The target is a mobilization protein, or possibly one domain of it, with the sequence: MTPLEYYLKRKEDSRQELATLIAQANQLIGDTHNSLNTHTNQGSNIGNIKMLSQQLQQLTSRIELEKQKGDMLESICLTLTTEG

The starting design is a minibinder of 82 residues: MDFEEVLEILKEKIKKAKEESEDDGNPEDFYKFLVKVFLEATREAVKEIKESKGEDTEDLILFLLKLTILVLEEVIEFLEEN

Structure prediction before any mutation:
């Protein structure tokens, strides 16, 4: 495997992971929205909102790092392509 | 698509979500109504950004997620102080 082929593979894997993380965040938002529709207990709703905030913060941090990783991999691929 | 366009999309989805929501008039549940409207609007805005097939959609989605977190934290802080 050439260096370019290696980093192209890593870039594609990163793009797939990023899409997965975004889908997880969207699912989490939808699940919480649906939970708020079915629960009338204020204590339960506050707990759901706190849980969403915690989990969404974790996912958003992972998305941001994965985005930065993917951008770096893209830059590496571009450098390897233009140099040769 | 840029961040100003994303904010306009979010505003439109918030307005739509408010119009489609049942407001029971109970002030004790105002935070629930606010969060439900915002979560629905955010979900719809993310969907529209993904369907635009524009460049750098991930940065726009990150912006919306960070904004969502800020709103949730303000709601939590309000509830914990009252």
């Amino acid at each position: 495997m050439t260096p370019l082929e290696y980093y192209l593979k890593r870039k594609e894997d990163s793009r797939q992971e990023l899409a997965t993380l975004i889908a997880q965040a969207n699912q989490l938002i939808g699940d919480t929205h649906n939970s708020l529709n079915t629960h009338t207990n204020q204590g339960s709703n506050i707990g759901n909102i706190k849980m969403l905030s915690q989990q969404l913060q974790q996912l958003t941090s992972r998305i941001e790092l994965e985005k930065q990783k993917g951008d770096m991999l893209e830059s590496i691929c571009l450098t390897l392509t233009t140099e040769g | 698509m840029d961040f100003e366009e994303v904010l306009e999309i979010l505003k439109e989805k918030i307005k739509k979500a408010k119009e489609e929501s049942e407001d029971d008039g109970n002030p004790e549940d105002f935070y629930k109504f606010l969060v439900k409207v915002f979560l629905e609007a955010t979900r719809e805005a993310v969907k529209e950004i993904k369907e635009s097939k524009g460049e750098d959609t991930e940065d726009l989605i990150l912006f919306l997620l960070k904004l969502t977190i800020l709103v949730l934290e303000e709601v939590i802080e309000f509830l914990e102080e009252n």

The site lies on the target's helices. It combines nonpolar residues, including L18, I22, A25, I29, L36, I46, I49, L52, L56 and I63, with the polar T32, H33, S53, Q57 and T60 and the charged K50, E64 and K67. The starting binder meets this surface with its second and third helices. All structures and outcomes described here come from computation, and none has been measured experimentally. Mutations are always in the binder, and each trial is compared with the current lead, initially the starting design.

## Trial 1: I69A/L72I

Both positions lie in the binder's third helix, where I69 packs against target L56, Q57 and T60, and L72 against target L52 and S53. The double mutant is predicted to bind more weakly and is set aside. A69 reaches only target L56, and I72 only target L52. Thinner packing along the middle of the helix is a likely cause, although the two effects cannot be separated.

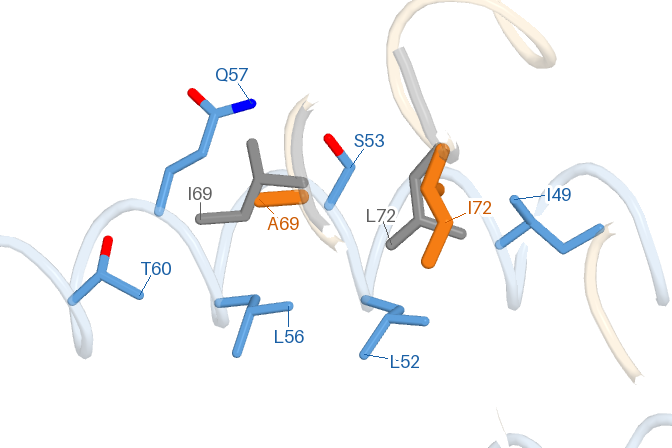
I69A/L72I near target L52, S53, L56, Q57 and T60, with old side chains in gray, new ones in orange and target residues in blue. Dashes in these pictures mark polar contacts in a single prediction; the text goes by what most predictions agree on, which may be fewer bonds.

## Trial 2: L39P

L39, in the second helix, rests against target I29, T32, H33 and L52. With proline here, computed binding goes up, and the variant becomes the current lead. P39 makes no lasting contact, but the binder settles differently: its I61 gains target A25 and its L65 gains target I29 and T60, while its K32, V35 and K36 lose contacts. Proline tends to disturb a helix, and the benefit probably comes from this repositioning.

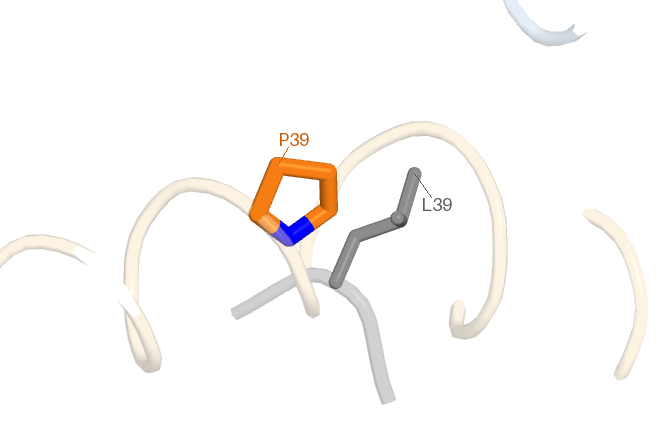
L39P, with the old binder superimposed on the new pose.

## Trial 3: L79F

Near the end of the third helix, L79 touches target Q42 and I46. Phenylalanine leaves predicted binding about the same, so the lead keeps leucine. The ring retains both partners and adds target G43, while target I46 gains binder I76 and loses binder E80. This end of the site seems to have room for a larger side chain without rewarding it.

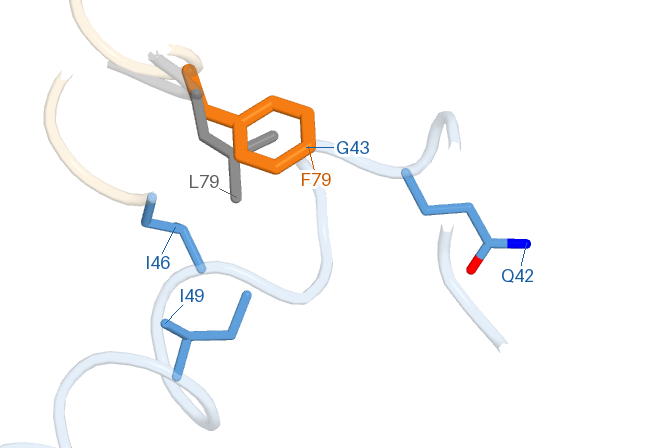
L79F beside target Q42, G43, I46 and I49.

## Trial 4: V37L/E58F

V37, in the second helix, has no regular target partner, while E58, early in the third, lies against target L18 and K67. The pair is predicted to bind more tightly, and both mutations are carried forward. L37 still stays off the target, F58 packs against target I63 and K67, and binder F38 newly engages target T32, H33 and L36. A ring may suit the isoleucine and the aliphatic stem of the lysine, but either mutation could be responsible for the gain.

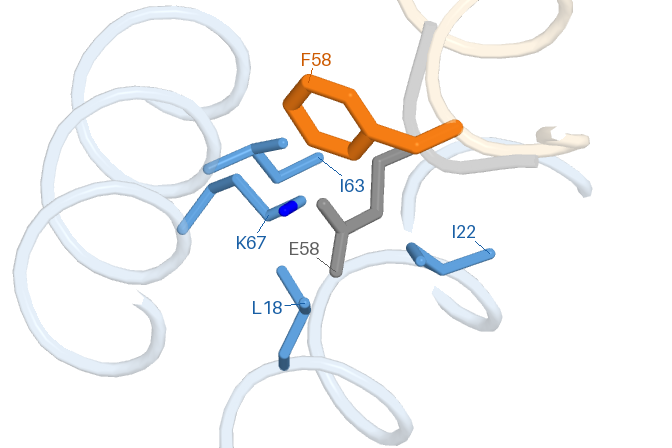
E58F among target L18, I22, I63 and K67.

## Trial 5: L72Y/N82Q

In the current lead, L72 sits among target T32, I49, L52 and S53, whereas N82, the binder's last residue, has no stable contact. Computed binding falls sharply, and neither mutation is kept. Y72 touches target T32, S53 and L56 but loses I49 and L52, and Q82 remains free. Tyrosine may fit poorly in this space, although a contribution from position 82 cannot be excluded.

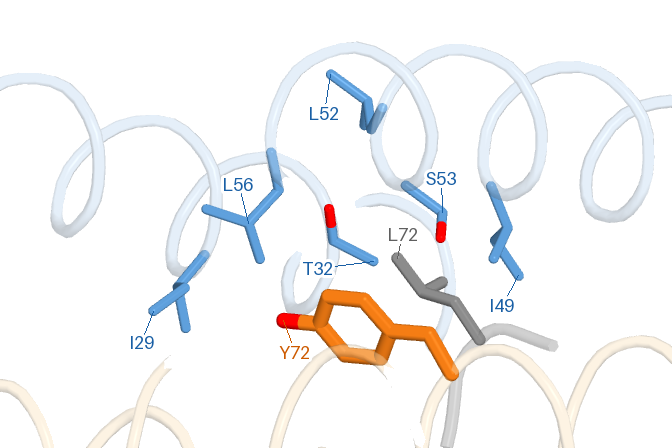
L72Y with target I29, T32, I49, L52, S53 and L56.

## Trial 6: N82S

Here the only change is to N82, in the terminal loop and without a steady target partner. The variant is predicted to bind much more weakly, so asparagine stays. S82 has no partner either, and binder V75 loses target I49, as it does in trial 5. The contacts do not explain so large a drop, which cautions against blaming trial 5 on tyrosine alone.

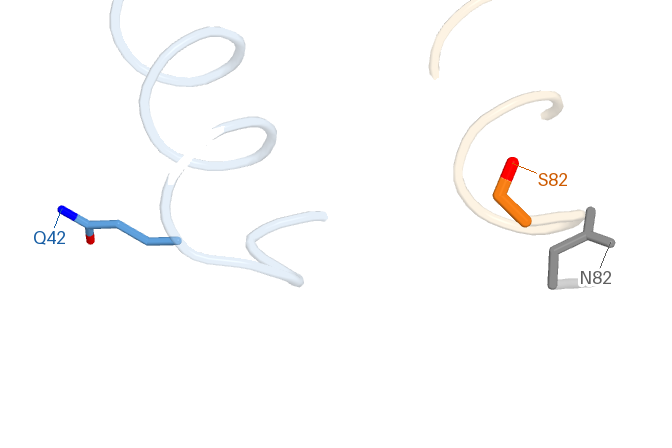
N82S, with target Q42 drawn.

## Trial 7: F58L

The ring of F58 lies against target I63 and K67. Replacing it with leucine lowers computed binding, and the lead is unchanged. L58 keeps target K67 but exchanges I63 for L18, as the original glutamate also does. Binder L62 picks up target I63 without making good the loss, which suggests that the aromatic ring itself is useful here.

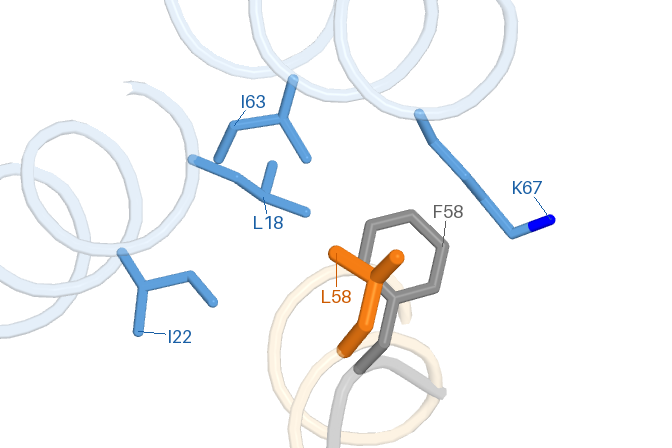
F58L near target L18, I22, I63 and K67.

## Trial 8: L72Y

Tyrosine now replaces L72, the neighbor of target T32, I49, L52 and S53, with no accompanying mutation. Predicted binding is far weaker, and the variant is discarded. Y72 again trades target I49 and L52 for L56, and binder F38 and T68 both lose target T32. This mutation is therefore sufficient for a large loss, probably because a long, rigid ring with a polar tip cannot occupy the space that leucine fills.

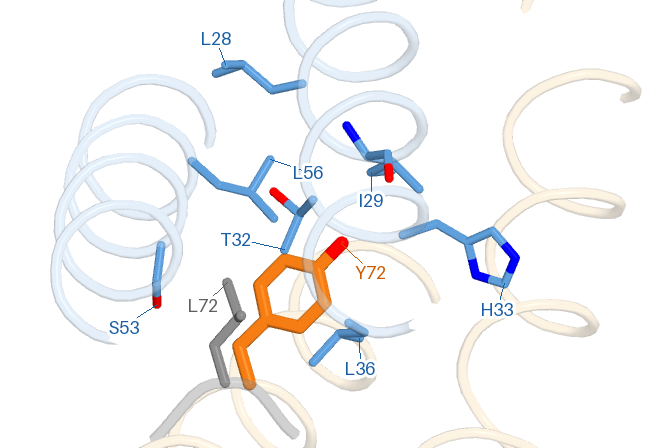
L72Y alone, surrounded by target L28, I29, T32, H33, L36, S53 and L56.

## Trial 9: T68Y

One helical turn before L72, binder T68 contacts target T32 and L56. Computed binding drops steeply with tyrosine, and threonine is retained. Y68 touches only target I29. In addition, binder L72 loses target L52, and binder E73 loses its hydrogen bonds to target S53 and Q57. The bulky ring probably prevents the third helix from seating closely.

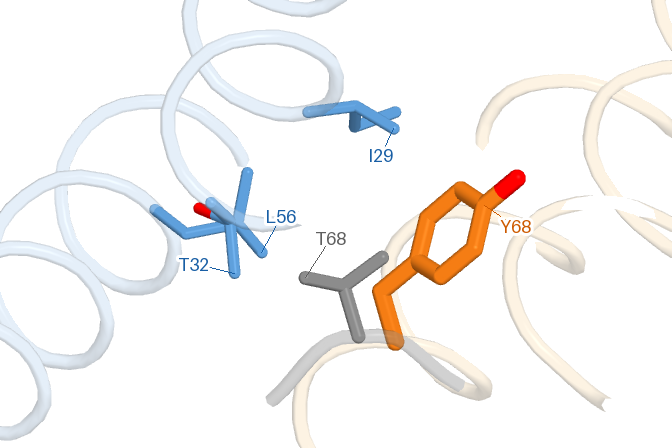
T68Y next to target I29, T32 and L56.

## Trial 10: K66F

K66, in the third helix, only grazes target E64 in the current lead, though the two form a salt bridge in the starting design. The phenylalanine variant is predicted to bind much more weakly and is not adopted. F66 packs on target T60, while binder L62 loses target E64 and binder L65 loses target I29. Removing a positive charge near the glutamate and disturbing adjacent packing may both contribute.

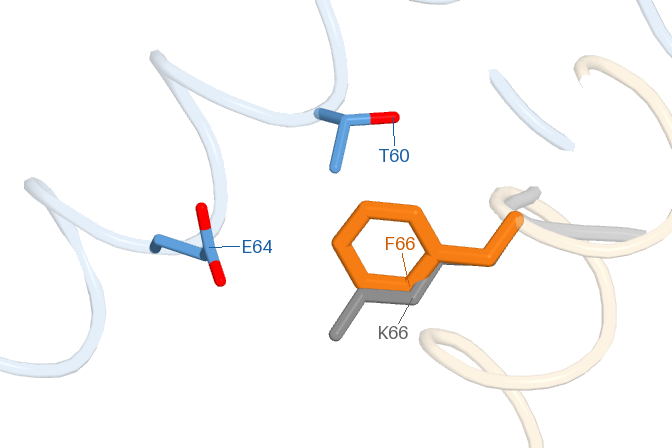
K66F beside target T60 and E64.

## Trial 11: T42S

Binder T42, in the second helix, both packs against target H33 and forms a hydrogen bond with it. Serine brings a large fall in computed binding, so the lead stands. The binder shifts, leaving S42 only just in reach of target I22 and N26. Binder F38 loses target T32, H33 and L36, and binder Y31 moves onto target I29, T32 and H33. Since serine keeps the hydroxyl, threonine's methyl group may be what helps hold this helix in place.

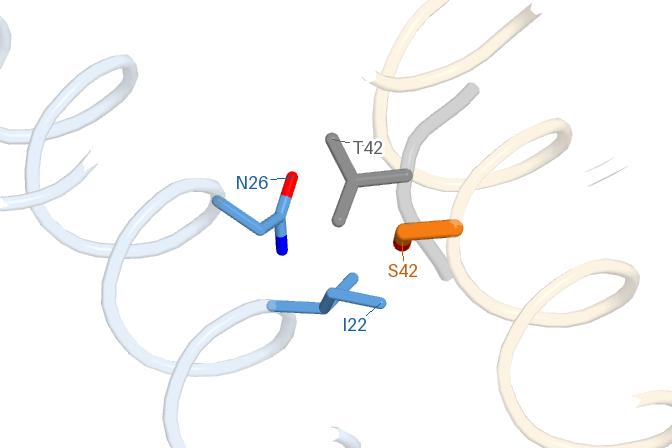
T42S with target I22 and N26, the old binder overlaid on the new pose.

## Trial 12: P39Y/E81A

P39 makes only a glancing contact with target H33, and E81, at the end of the third helix, has no consistent partner. Together the mutations are predicted to weaken binding, and both are dropped. The pose changes as Y39 packs against target N26, I29 and G30, and binder F38 again loses its patch. A81 stays off the target. As with the original leucine, a large residue at 39 may favor a poorer placement, though E81A is not tested separately.

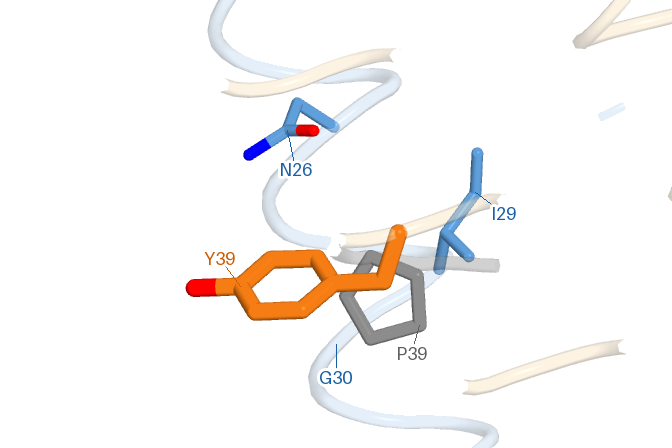
P39Y near target N26, I29 and G30, with the old binder aligned to the new pose.

## Trial 13: I69L

I69 packs against target L56 and Q57 in the current lead. Its isomer leucine makes little difference to computed binding, and isoleucine remains. L69 keeps both contacts and adds target S53. Read alongside trial 1, this suggests that a nonpolar side chain of about this size serves, wherever it branches.

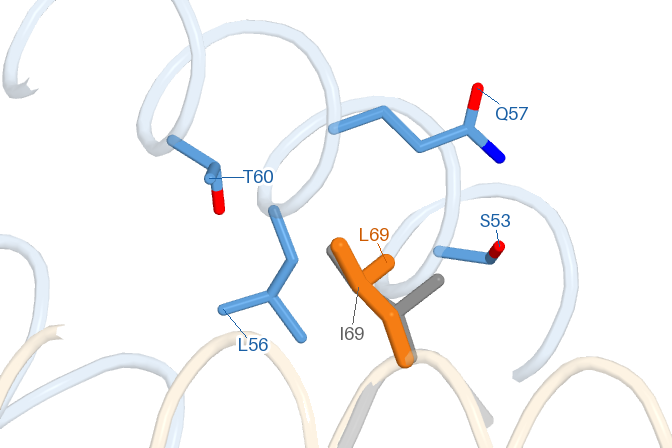
L69 replacing I69 beside target S53, L56, Q57 and T60.

## Trial 14: L65I/L79F

Both mutations fall in the third helix, where L65 touches target A25, I29 and T60, and L79 now touches only target I46. This variant is predicted to bind more tightly and takes over as the current lead. I65 retains just target A25, while F79 covers target Q42 and I46. Binder T68 gains target I29 and binder I76 gains target I46, so the helix may be seating better. The neutral result for L79F in trial 3 points toward L65I, but that trial uses an earlier lead and cannot settle the credit.

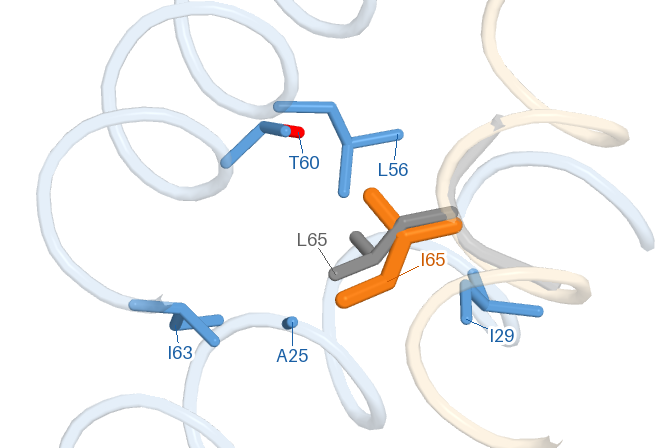
L65I among target A25, I29, L56, T60 and I63.

## Trial 15: F58V

F58, still resting on target I63 and K67, is changed to valine. Computed binding goes down, and phenylalanine is kept. Like leucine before it, V58 contacts target L18 and K67 and misses I63. The salt bridge from binder K66 to target E64 also disappears. Both aliphatic replacements thus suggest that this position benefits from the reach and broad face of a ring.

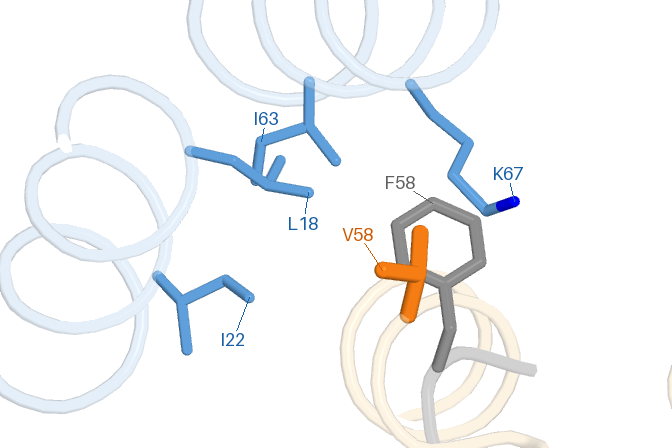
F58V with target L18, I22, I63 and K67.

## Trial 16: Y31V

Y31, in the second helix, merely brushes target L36 and Q42. With valine, the design is predicted to bind far more weakly, and the mutation is not retained. V31 has no steady contact, and binder F58 adds target L18. These small changes do not account for the loss. Tyrosine may support the binder's own structure, which valine, a poorer helix former, could unsettle.

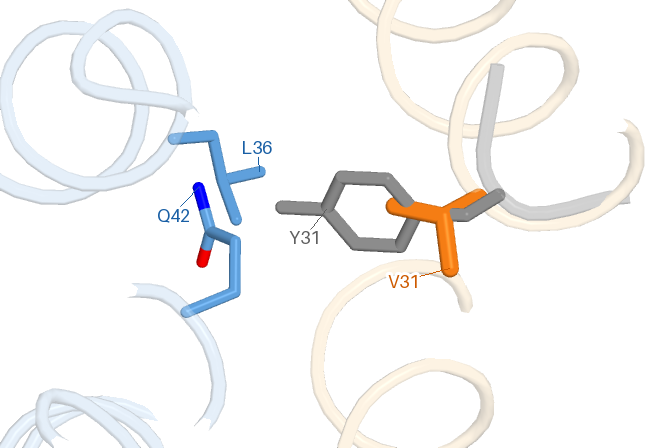
Y31V near target L36 and Q42.

## Trial 17: D56E

Binder D56 lies in the loop before the third helix and has no regular contact with the target. Predicted binding is essentially unchanged by glutamate, so the lead stays as it is. E56 also remains free. The adjacent binder E55 forms a salt bridge with target K67 but also approaches the like-charged target D71, and the two effects may cancel.

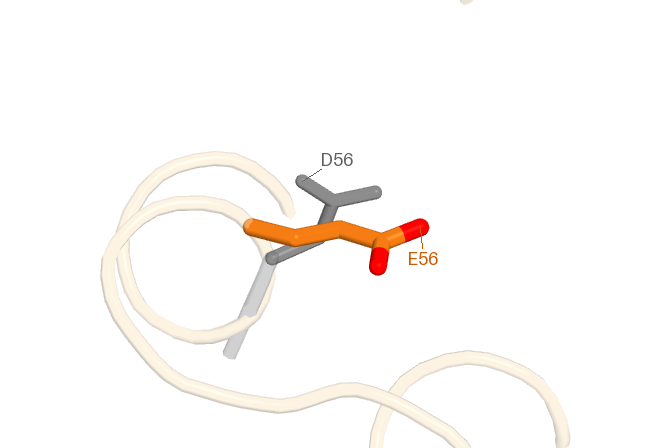
D56E, with no target residue near enough to be drawn.

## Trial 18: V46T/L67F

Neither V46, in the binder's second helix, nor L67, in its third, holds a contact with the target. Computed binding stays about level, and the pair is not carried forward. The new side chains also stay clear of the target, although binder T42 loses its packing against target H33. These substitutions appear to be tolerated, perhaps because they lie outside the contact surface.

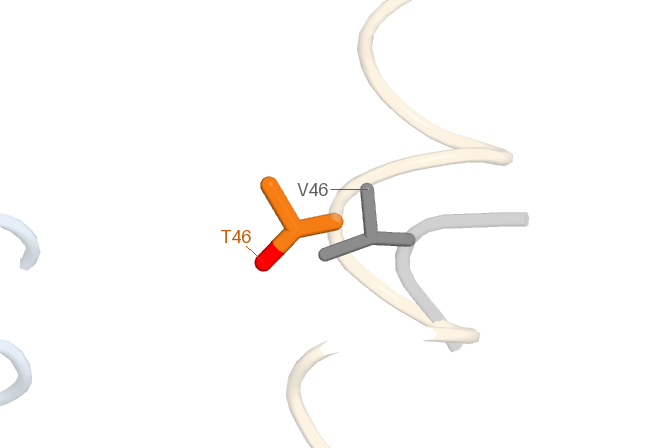
V46T, with no target residue within drawing range.

## Trial 19: V35H/F79H

V35, in the second helix, lightly touches target L36, and F79 packs against target Q42 and I46. The two histidines give about the same predicted binding, leaving the lead in place. H35 forms a hydrogen bond to the backbone of target L36, and H79 contacts target G43 and I46, while binder I76 loses target I46. Gains and losses may balance, and this end of the site seems able to accept a polar ring.

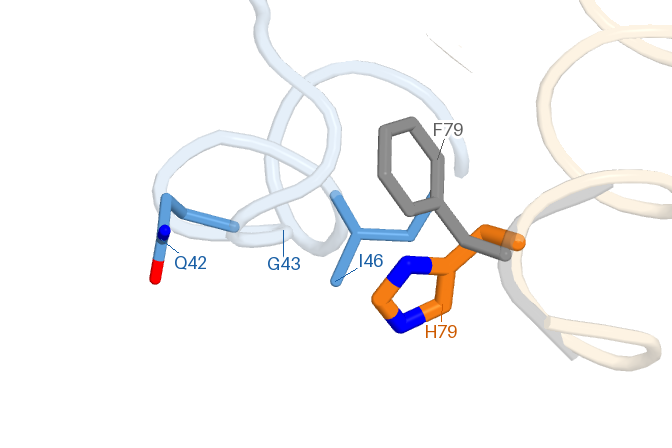
F79H beside target Q42, G43 and I46.

## The resulting design

The best design overall is the lead from trial 14, carrying V37L/L39P/E58F/L65I/L79F. It is predicted to bind far more tightly than the starting design, and its interface is modelled with confidence.

Its sequence is: MDFEEVLEILKEKIKKAKEESEDDGNPEDFYKFLVKLFPEATREAVKEIKESKGEDTFDLILFLIKLTILVLEEVIEFFEEN

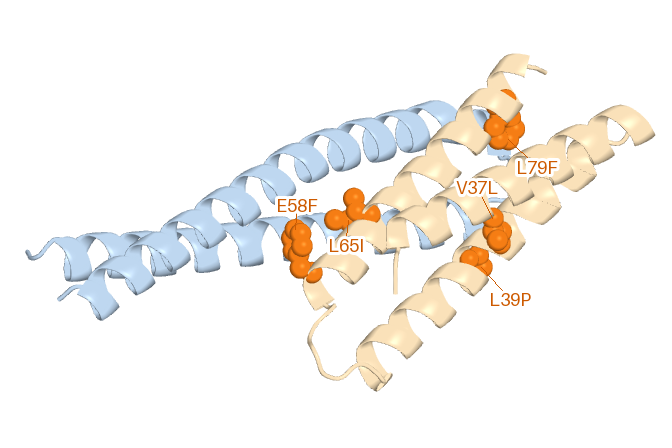
The final complex, with the target in pale blue, the binder in pale orange and side chains that differ from the start as orange spheres.

## What the target asks of a binder

The predictions favor a closely seated third helix with modest side chains at its center. These are leucine at 72 against target T32, I49, L52 and S53, threonine at 68 against target I29, T32 and L56, and isoleucine or leucine at 69 against target L56 and Q57. Binder I61, L64, I65, V75 and I76 extend the nonpolar strip from target I22 to I46. Larger rings suit the ends: phenylalanine is preferred at 58, against target I63 and K67, and accepted at 79. Polar partners line the edge, pairing binder K66 with target E64, binder E73 with target S53 and Q57, and binder E80 with target K50.

On the second helix, the predictions favor proline at 39 and an arrangement in which binder F38 covers target T32, H33 and L36 while binder T42 bonds to target H33. They argue against tyrosine at 68 or 72, phenylalanine at 66, serine at 42 and smaller aliphatic residues at 58. Binder Y31 and N82 are also best retained, since replacing either can sharply reduce computed binding even though they make little or no contact with the target.